Engineer: The target is a lanthionine synthetase C-like protein from Bacteroides fragilis, possibly a single domain of it.

Target sequence: MDNSFYLEDAEIIKQLFLKSPHLQSNSLYKGKMGIVLFLYEFANLTQNDAFKRFASFLLDLLWEDIEMDSPINLALGLSGIGVGIELLSQRKFIDCNNTSELCFELNNQIMTQNIYRLTDYTFETGLSGIIYYVLIHIKNNRHHSFDKVFLSEIFEKCIQIDQAKLNEISKFYISYYLDYFKGEKNNNLNPQLSHFINKKSVKNLKSMDDMGLYEGIVGYLYLKYFL

Starting minibinder: MRRRRGGMSREEIMELIREVFLEQIRQLAKSRGAEEKLRAYLEVFEDARAEAAEEGDEDDAEFYERLIEKVRSLLEQLEGR

This is the structural model for those sequences.
């Protein structure tokens, strides 16, 4: 019976609809991908198909605007778009059973990056976020497009990294990849939308200028209605 | 250069927003305590319309006017049962 959103959020929802089509970013954290994922989930929560139709419209804009020369990281780049696609498929928001084909061009672009030159190892903008997408995609697709050379390059990079300098999240995913590649760990990573929200920032949302999932309106709404 | 899909105009987006709120209003009208909930919505929408009118935003004022009309219609139906 309580499928409705709170009346105090009406203006925020209206601003989300008016501003989201004009966002320059398609990213998971700051752009259309995080917003699309939220809107599909919110459509289910509220049983209101207008949210779903708007999500579909934004997703179409995302596909038209995606540029393969974008960054490859999780928060702002192609790895985040890849995670978003995996979530869209996993949650049945799109009619796609084979994300390997859908992500083919995106994966090829990620594989062109010089992994040996990466100096950012963080989850949001560095190597561990790329690893996160790679592992999720491989788990979901037996016949994925990440070739053995690329996977070995990631492994060799992970061996070179001084783990004493890593934060806990980075250390976790880099160690996870090392153990997975050696056959010592099963790949059972499961993405959840809440993992991409800065809960401290969104609890005290002070501005309606950020539409995004990580620190913006969408993250605020997700925390309020789903967590 | 040809796009896969055309954009959505501001008017089309406003129509989706209106549909969001109309569906919310319809769901509230079928819920327990519908009359009290609809009156709360009416008050908020009337305040929003007045603020939009004071700022000279005719499109926003019309948006809320349409919602107000729907809420009032449903309240009349509930009171006339």
């Amino acid at each position: 019976m309580d499928n409705s959103f709170y009346l105090e959020d009406a203006e925020i929802i209206k601003q989300l609809f008016l501003k989201s089509p004009h966002l320059q970013s398609n990213s998971l954290y700051k752009g259309k991908m995080g917003i699309v994922l939220f809107l599909y989930e919110f459509a289910n929560l509220t049983q209101n198909d207008a949210f779903k139709r708007f999500a579909s419209f934004l997703l179409d804009l995302l596909w038209e605007d995606i540029e393969m020369d974008s960054p490859i990281n999780l928060a702002l780049g192609l790895s985040g778009i890849g995670v978003g696609i995996e979530l869209l498929s996993q949650r049945k928001f799109i009619d796609c059973n084979n994300t390997s084909e859908l992500c083919f061009e995106l994966n090829n672009q990620i594989m062109t990056q010089n992994i040996y030159r990466l100096t950012d190892y963080t989850f949001e903008t560095g190597l561990s976020g790329i690893i996160y997408y790679v592992l999720i995609h491989i788990k979901n697709n037996r016949h994925h497009s990440f070739d053995k050379v690329f996977l070995s390059e990631i492994f060799e990079k992970c061996i070179q990294i001084d783990q004493a300098k890593l934060n806990e999240i980075s250390k976790f995913y880099i160690s996870y990849y090392l153990d997975y590649f050696k056959g010592e760990k099963n790949n059972n990573l499961n993405p959840q939308l809440s993992h991409f929200i800065n809960k401290k920032s969104v609890k005290n949302l002070k501005s309606m200028d950020d539409m995004g999932l990580y620190e913006g309106i969408v993250g605020y709404l997700y925390l309020k209605y789903f967590l | 250069m040809r796009r896969r899909r055309g954009g959505m105009s501001r008017e089309e987006i406003m129509e989706l927003i209106r549909e969001v709120f109309l569906e919310q209003i319809r769901q509230l009208a079928k819920s327990r305590g519908a009359e009290e909930k609809l009156r709360a919505y009416l008050e908020v929408f009337e305040d929003a319309r007045a603020e939009a009118a004071e700022e000279g935003d005719e499109d926003d004022a019309e948006f809320y006017e349409r919602l107000i009309e729907k809420v009032r219609s449903l309240l009349e139906q509930l009171e006339g049962r």

Where is the site?

Analyst: It spans a helical surface, including target F17, F51, F54 and F57, and the loops around target F5 and N48. The binder lies against it mainly through helix 1. All structures and binding effects here come from computation, not measurement.

Engineer: The starting binder is our template. What does R5Y/G7V/M8V do in its opening loop?

Analyst: Predicted binding is reduced. Binder V8 rests on target F57 as methionine does, Y5 only grazes the target, and V7 makes no lasting contact. Binder Y41 loses its hydrogen bond to the target F5 backbone, but the contacts offer no clear cause.

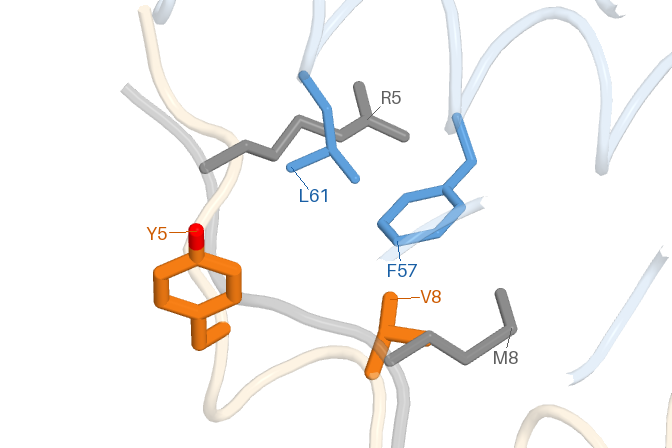
R5Y and M8V near target F57 and L61, with the old binder overlaid on the new pose, old side chains gray, new ones orange and target residues blue. In every panel, a dashed line is a polar contact in that particular model; some don't hold up in repeat predictions, and the text doesn't count them.

Engineer: What about I13F/E23K in helix 1?

Analyst: That design is predicted to bind much more weakly. Binder F13 reaches target F54 and F57 but leaves L18, while K23 adds a hydrogen bond to the target Q47 backbone. Binder L16 comes off target F17, so the bulky ring may disturb neighboring packing, though either substitution could be responsible.

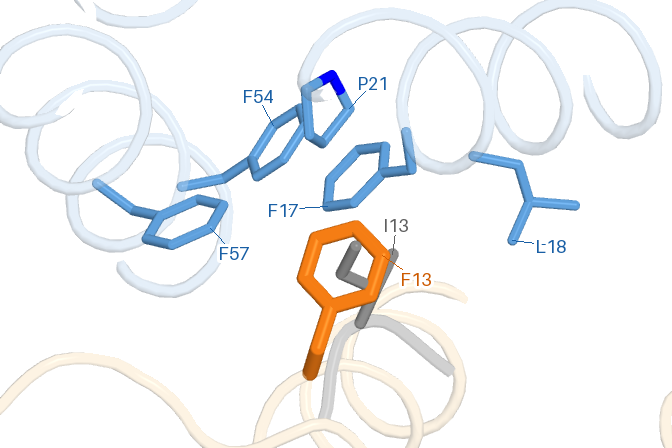
I13F with target F17, L18, P21, F54 and F57.

Engineer: And S31P/Y41I?

Analyst: The predicted effect is negative. Binder position 31 stays off the target. In helix 2, I41 packs against target F5 and L7 but lacks tyrosine's hydroxyl for bonding to the backbone. Binder V20 and F21 lose target F5, suggesting a rearranged fit, and proline could also constrain the binder's loop.

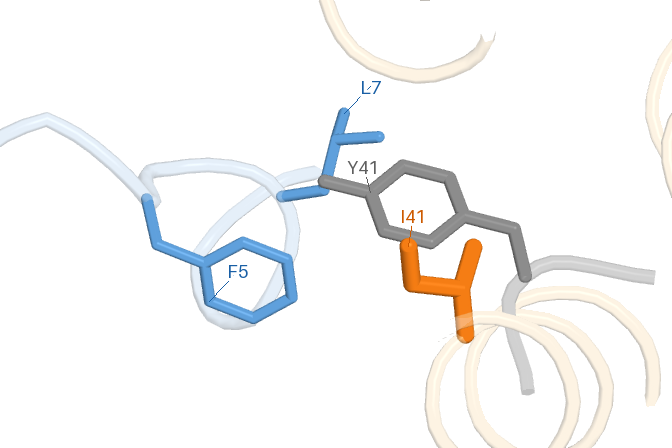
Y41I with target F5 and L7.

Engineer: How does R3Q/Q24T fare?

Analyst: It is less likely to bind, by the model. Binder position 3 has no stable contact either way. In helix 1, Q24 touches target S4 and F5 and hydrogen bonds to the F5 backbone. Threonine keeps only the F5 packing, perhaps being too short for that bond.

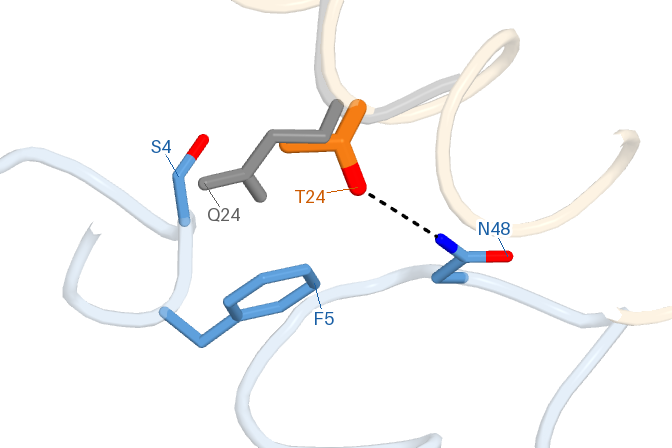
Q24T with target S4, F5 and N48.

Engineer: What happens with E23N/A40I?

Analyst: Predicted binding is improved, and this becomes the template. Binder E23 merely lies against target N48, whereas the neutral amide of N23 also hydrogen bonds to it, a plausible benefit. Binder I40, like alanine, only brushes target L7. Binder L16 gains target A50 and binder F45 gains target L7, while Y41's backbone bond is lost without preventing the improvement.

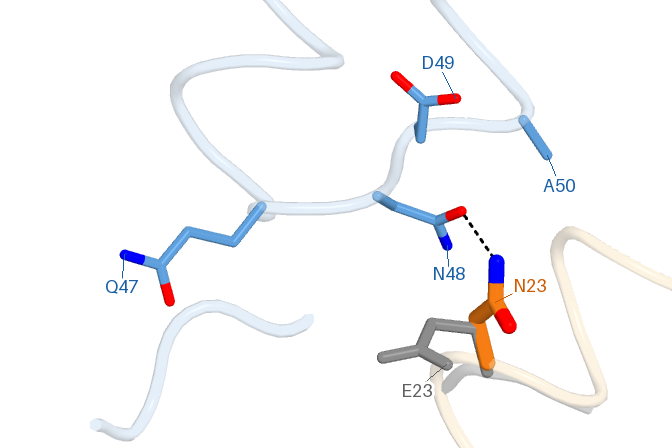
E23N with target Q47, N48, D49 and A50.

Engineer: From there, N23K/Q24F/V44F?

Analyst: The combination is expected to hurt. Binder K23 trades the hydrogen bond with target N48 for one with the Q47 backbone, and the F24 ring cannot bond to target F5. Binder F44 extends from target L7 to A10, but that packing may not repay the altered polar contacts.

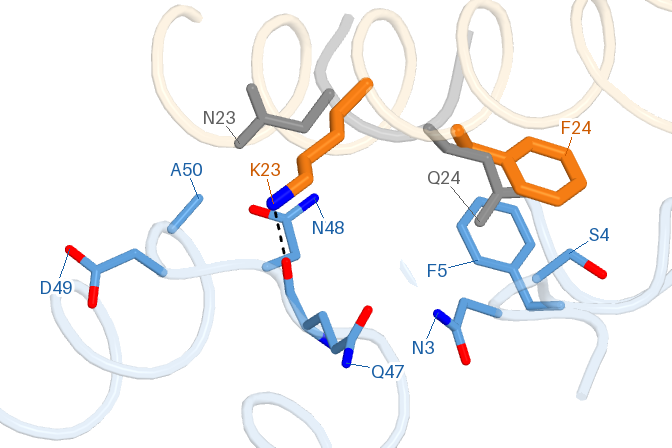
Q24F and N23K with target S4, F5, Q47 and N48.

Engineer: What of I17A/Q24N/L28V, all in helix 1?

Analyst: This design is predicted to bind more tightly and becomes the template. Binder A17 keeps target F17 while giving up K14 and L18. Binder N24 preserves the bond to the target F5 backbone, and V28 skims target S4. New hydrogen bonds join binder Q27 to the target S4 backbone and binder Y64 to target K14, although Q27 releases target Q47. Smaller side chains may let the helix settle better.

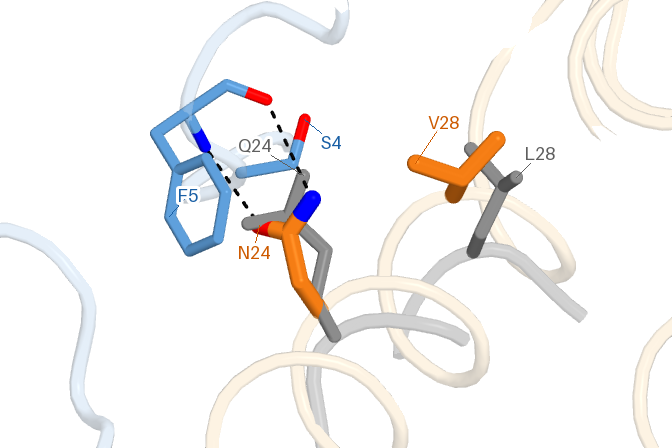
Q24N and L28V with target S4 and F5.

Engineer: Does G7L/Q27R/Y41W change anything?

Analyst: Predicted binding is essentially unchanged, so the template stays. Binder L7 lightly touches the target. Binder R27 gains hydrogen bonds to target Q47 but drops the one to S4. Binder W41 spreads over target F5, Y6 and L7, while binder F45 loses that leucine. The gains and losses may cancel.

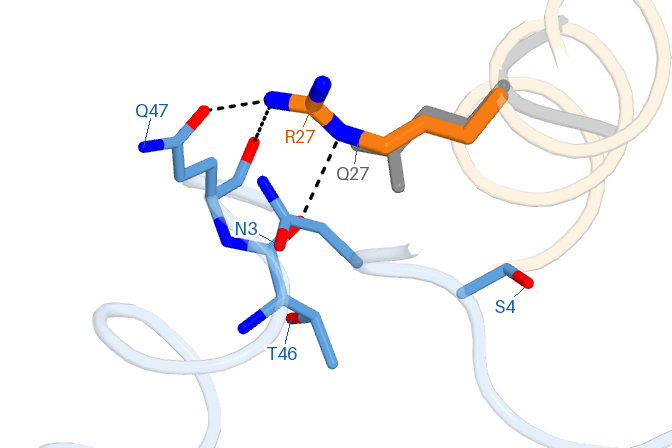
Q27R with target N3, S4, T46 and Q47.

Engineer: And R3G/N24A?

Analyst: The predicted effect is strongly negative. Binder R3 has only a glancing contact to lose, but A24 gives up both the packing and the hydrogen bond at target F5. The bonds from binder Q27 to target S4 and binder Y64 to target K14 also vanish. I infer that the amide at 24 helps secure the target's N-terminal loop.

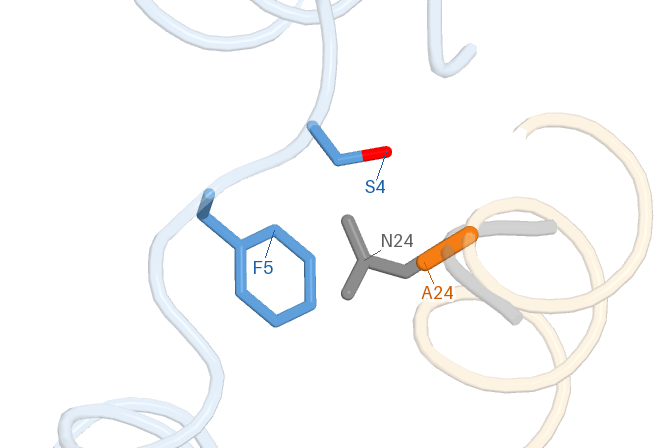
N24A with target S4 and F5.

Engineer: How about R3L/Q27N/F45Q?

Analyst: Predicted binding is greatly reduced. Binder L3 hardly meets the target. The shorter N27 still bonds to the target T46 backbone but no longer to S4. In helix 2, polar Q45 abandons target L7, whose hydrophobic side chain suits phenylalanine. Either loss could matter.

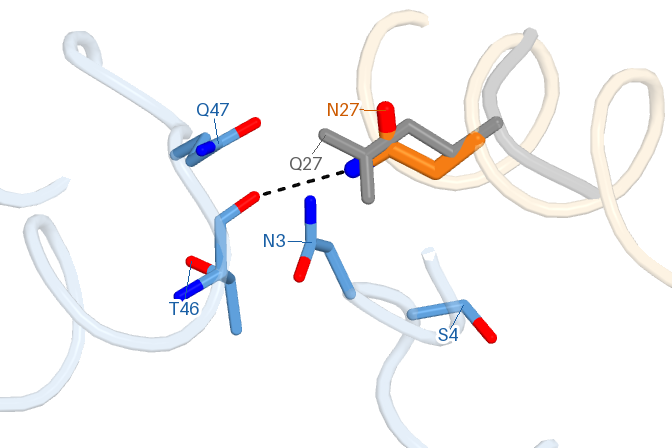
Q27N with target N3, S4, T46 and Q47.

Engineer: What does L16Q/V20A give?

Analyst: A design much less likely to bind, by the model. Binder L16 sits among target F17, A50, R53 and F54, and glutamine keeps only the phenylalanines, placing a polar group on an oily surface. Binder A20 retains target F17, F51 and the backbone bond to N48, but loses F5 and A50. This pair alone cannot separate the two effects.

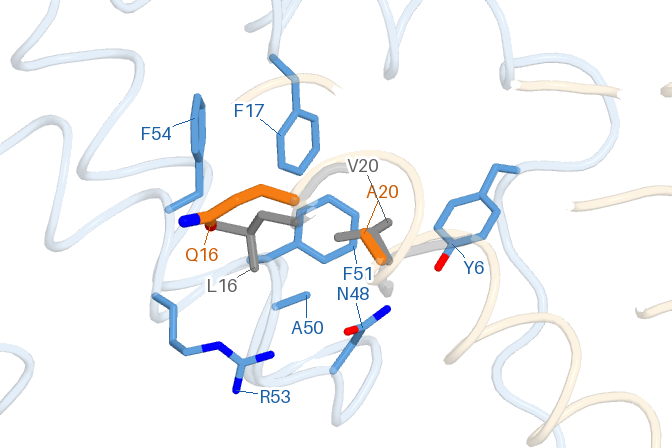
V20A and L16Q with target F17, N48, A50, F51, R53 and F54.

Engineer: And M8L/A17M/N24F?

Analyst: Together they are expected to hurt badly. Binder L8 stays on target F57, and M17 extends to target K14 and L18. Binder F24 packs against target F5 and L7 but forfeits the backbone hydrogen bond. Binder I13, M14 and L16 also lose contacts, so added bulk may unseat helix 1.

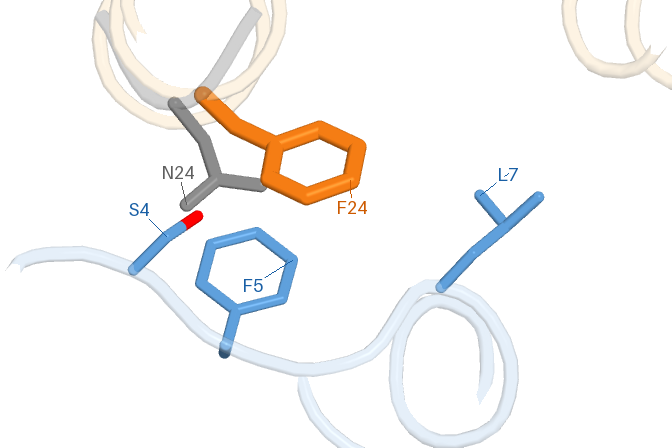
N24F with target S4, F5 and L7.

Engineer: What about V20A/G33E?

Analyst: The predicted effect is positive, making this the template. Binder A20 again sheds target F5 and A50, and E33, in a loop, makes no lasting contact. Binder F21 shifts from target F5 to L7, while N24 gains a bond to the target S4 backbone and packing on Y6. Alanine may give that target loop room, though E33 could contribute indirectly. This also points to L16Q as the likelier problem earlier.

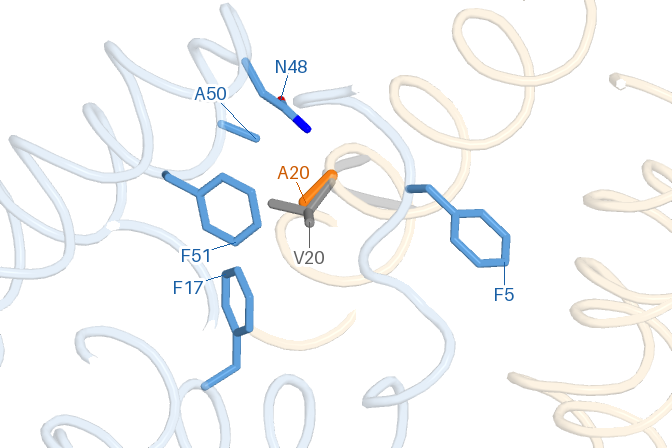
V20A with target F5, F17, N48, A50 and F51.

Engineer: How does L16V/F45M do?

Analyst: It is predicted to bind more weakly. The shorter binder V16 keeps target A50 but leaves F17, R53 and F54. Binder M45 loses the ring's packing against target L7 and A10. Hydrophobic character alone seems insufficient without the right reach and shape.

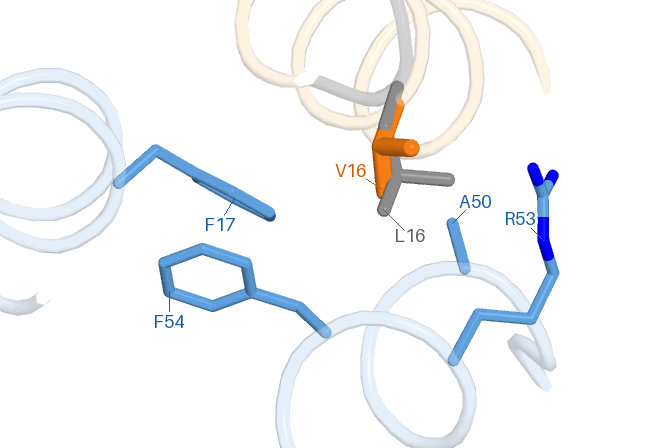
L16V with target F17, A50, R53 and F54.

Engineer: And M8L/V28N?

Analyst: Predicted binding is sharply reduced. Binder L8 still lies on target F57, and N28, like valine, is only marginally in contact, so these local changes explain little. Elsewhere, binder F21 loses target L7 and K14, and N24 loses its bond to target S4, suggesting an indirect effect.

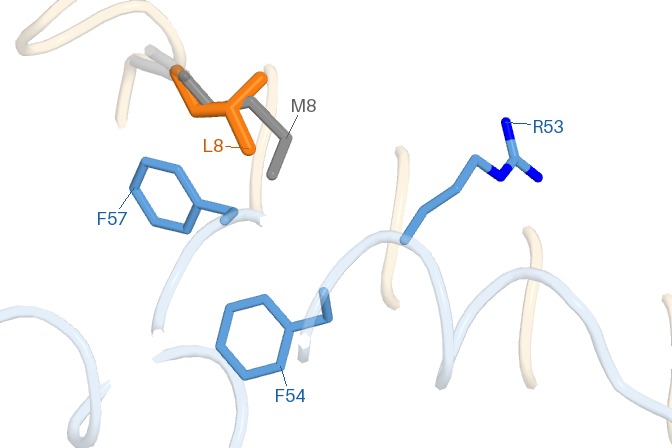
M8L with target R53, F54 and F57.

Engineer: What comes of A20V/Q27R?

Analyst: The predicted effect is negative, and large. Binder V20 regains target F5 and A50, but binder F21 loses target L7 and N24 loses its bond to target S4. Binder R27 bonds to the target Q47 backbone but not to T46. Since Q27R appears in an earlier neutral design, valine is the likelier cause, though the templates differ.

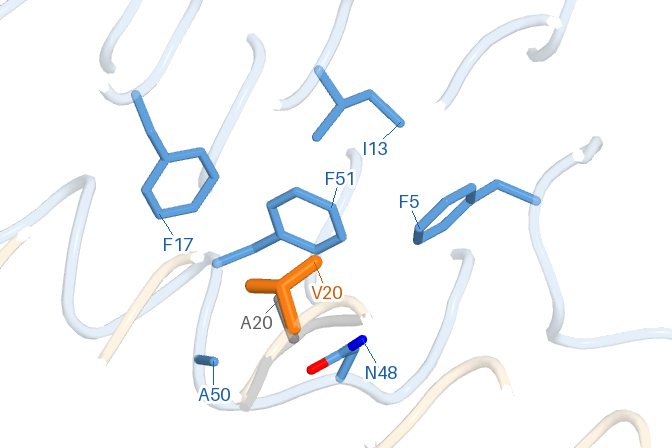
A20V with target F5, I13, F17, N48, A50 and F51.

Engineer: Which design is best overall?

Analyst: The one carrying I17A/V20A/E23N/Q24N/L28V/G33E/A40I. It is predicted to bind much more tightly than the start, with a confidently modelled interface.

Final sequence: MRRRRGGMSREEIMELAREAFLNNIRQVAKSREAEEKLRIYLEVFEDARAEAAEEGDEDDAEFYERLIEKVRSLLEQLEGR

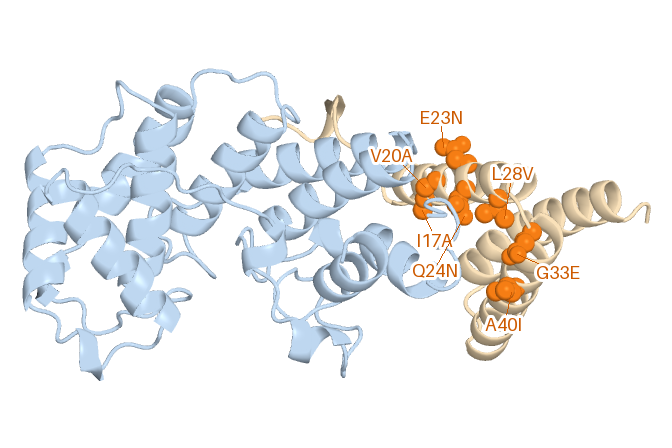
The final complex, with the target pale blue, the binder pale orange and side chains that differ from the start as orange spheres.

Engineer: So what does this target want from a binder?

Analyst: The predictions favor a hydrophobic helix face with bulk in selected places, though substitutions always come in groups, so individual roles are inferred. Binder I13 and L16 cover the patch around target F17, with small alanines at 17 and 20. Binder F21, Y41 and F45 supply aromatic packing around target L7, and M8 rests on target F57.

At the target's loops, they favor neutral amides: binder N23 for target N48, N24 for the S4 backbone, and Q27 for the T46 and Q47 backbones. Binder E19 and D60 form salt bridges with target R53 and K14, though neither is varied.

The predictions argue against a polar or shortened side chain at binder position 16, losing the amide at 24, or replacing the ring at 45. Extra bulk at 13, 17 or 20 is also suspect, even when it touches more of the target.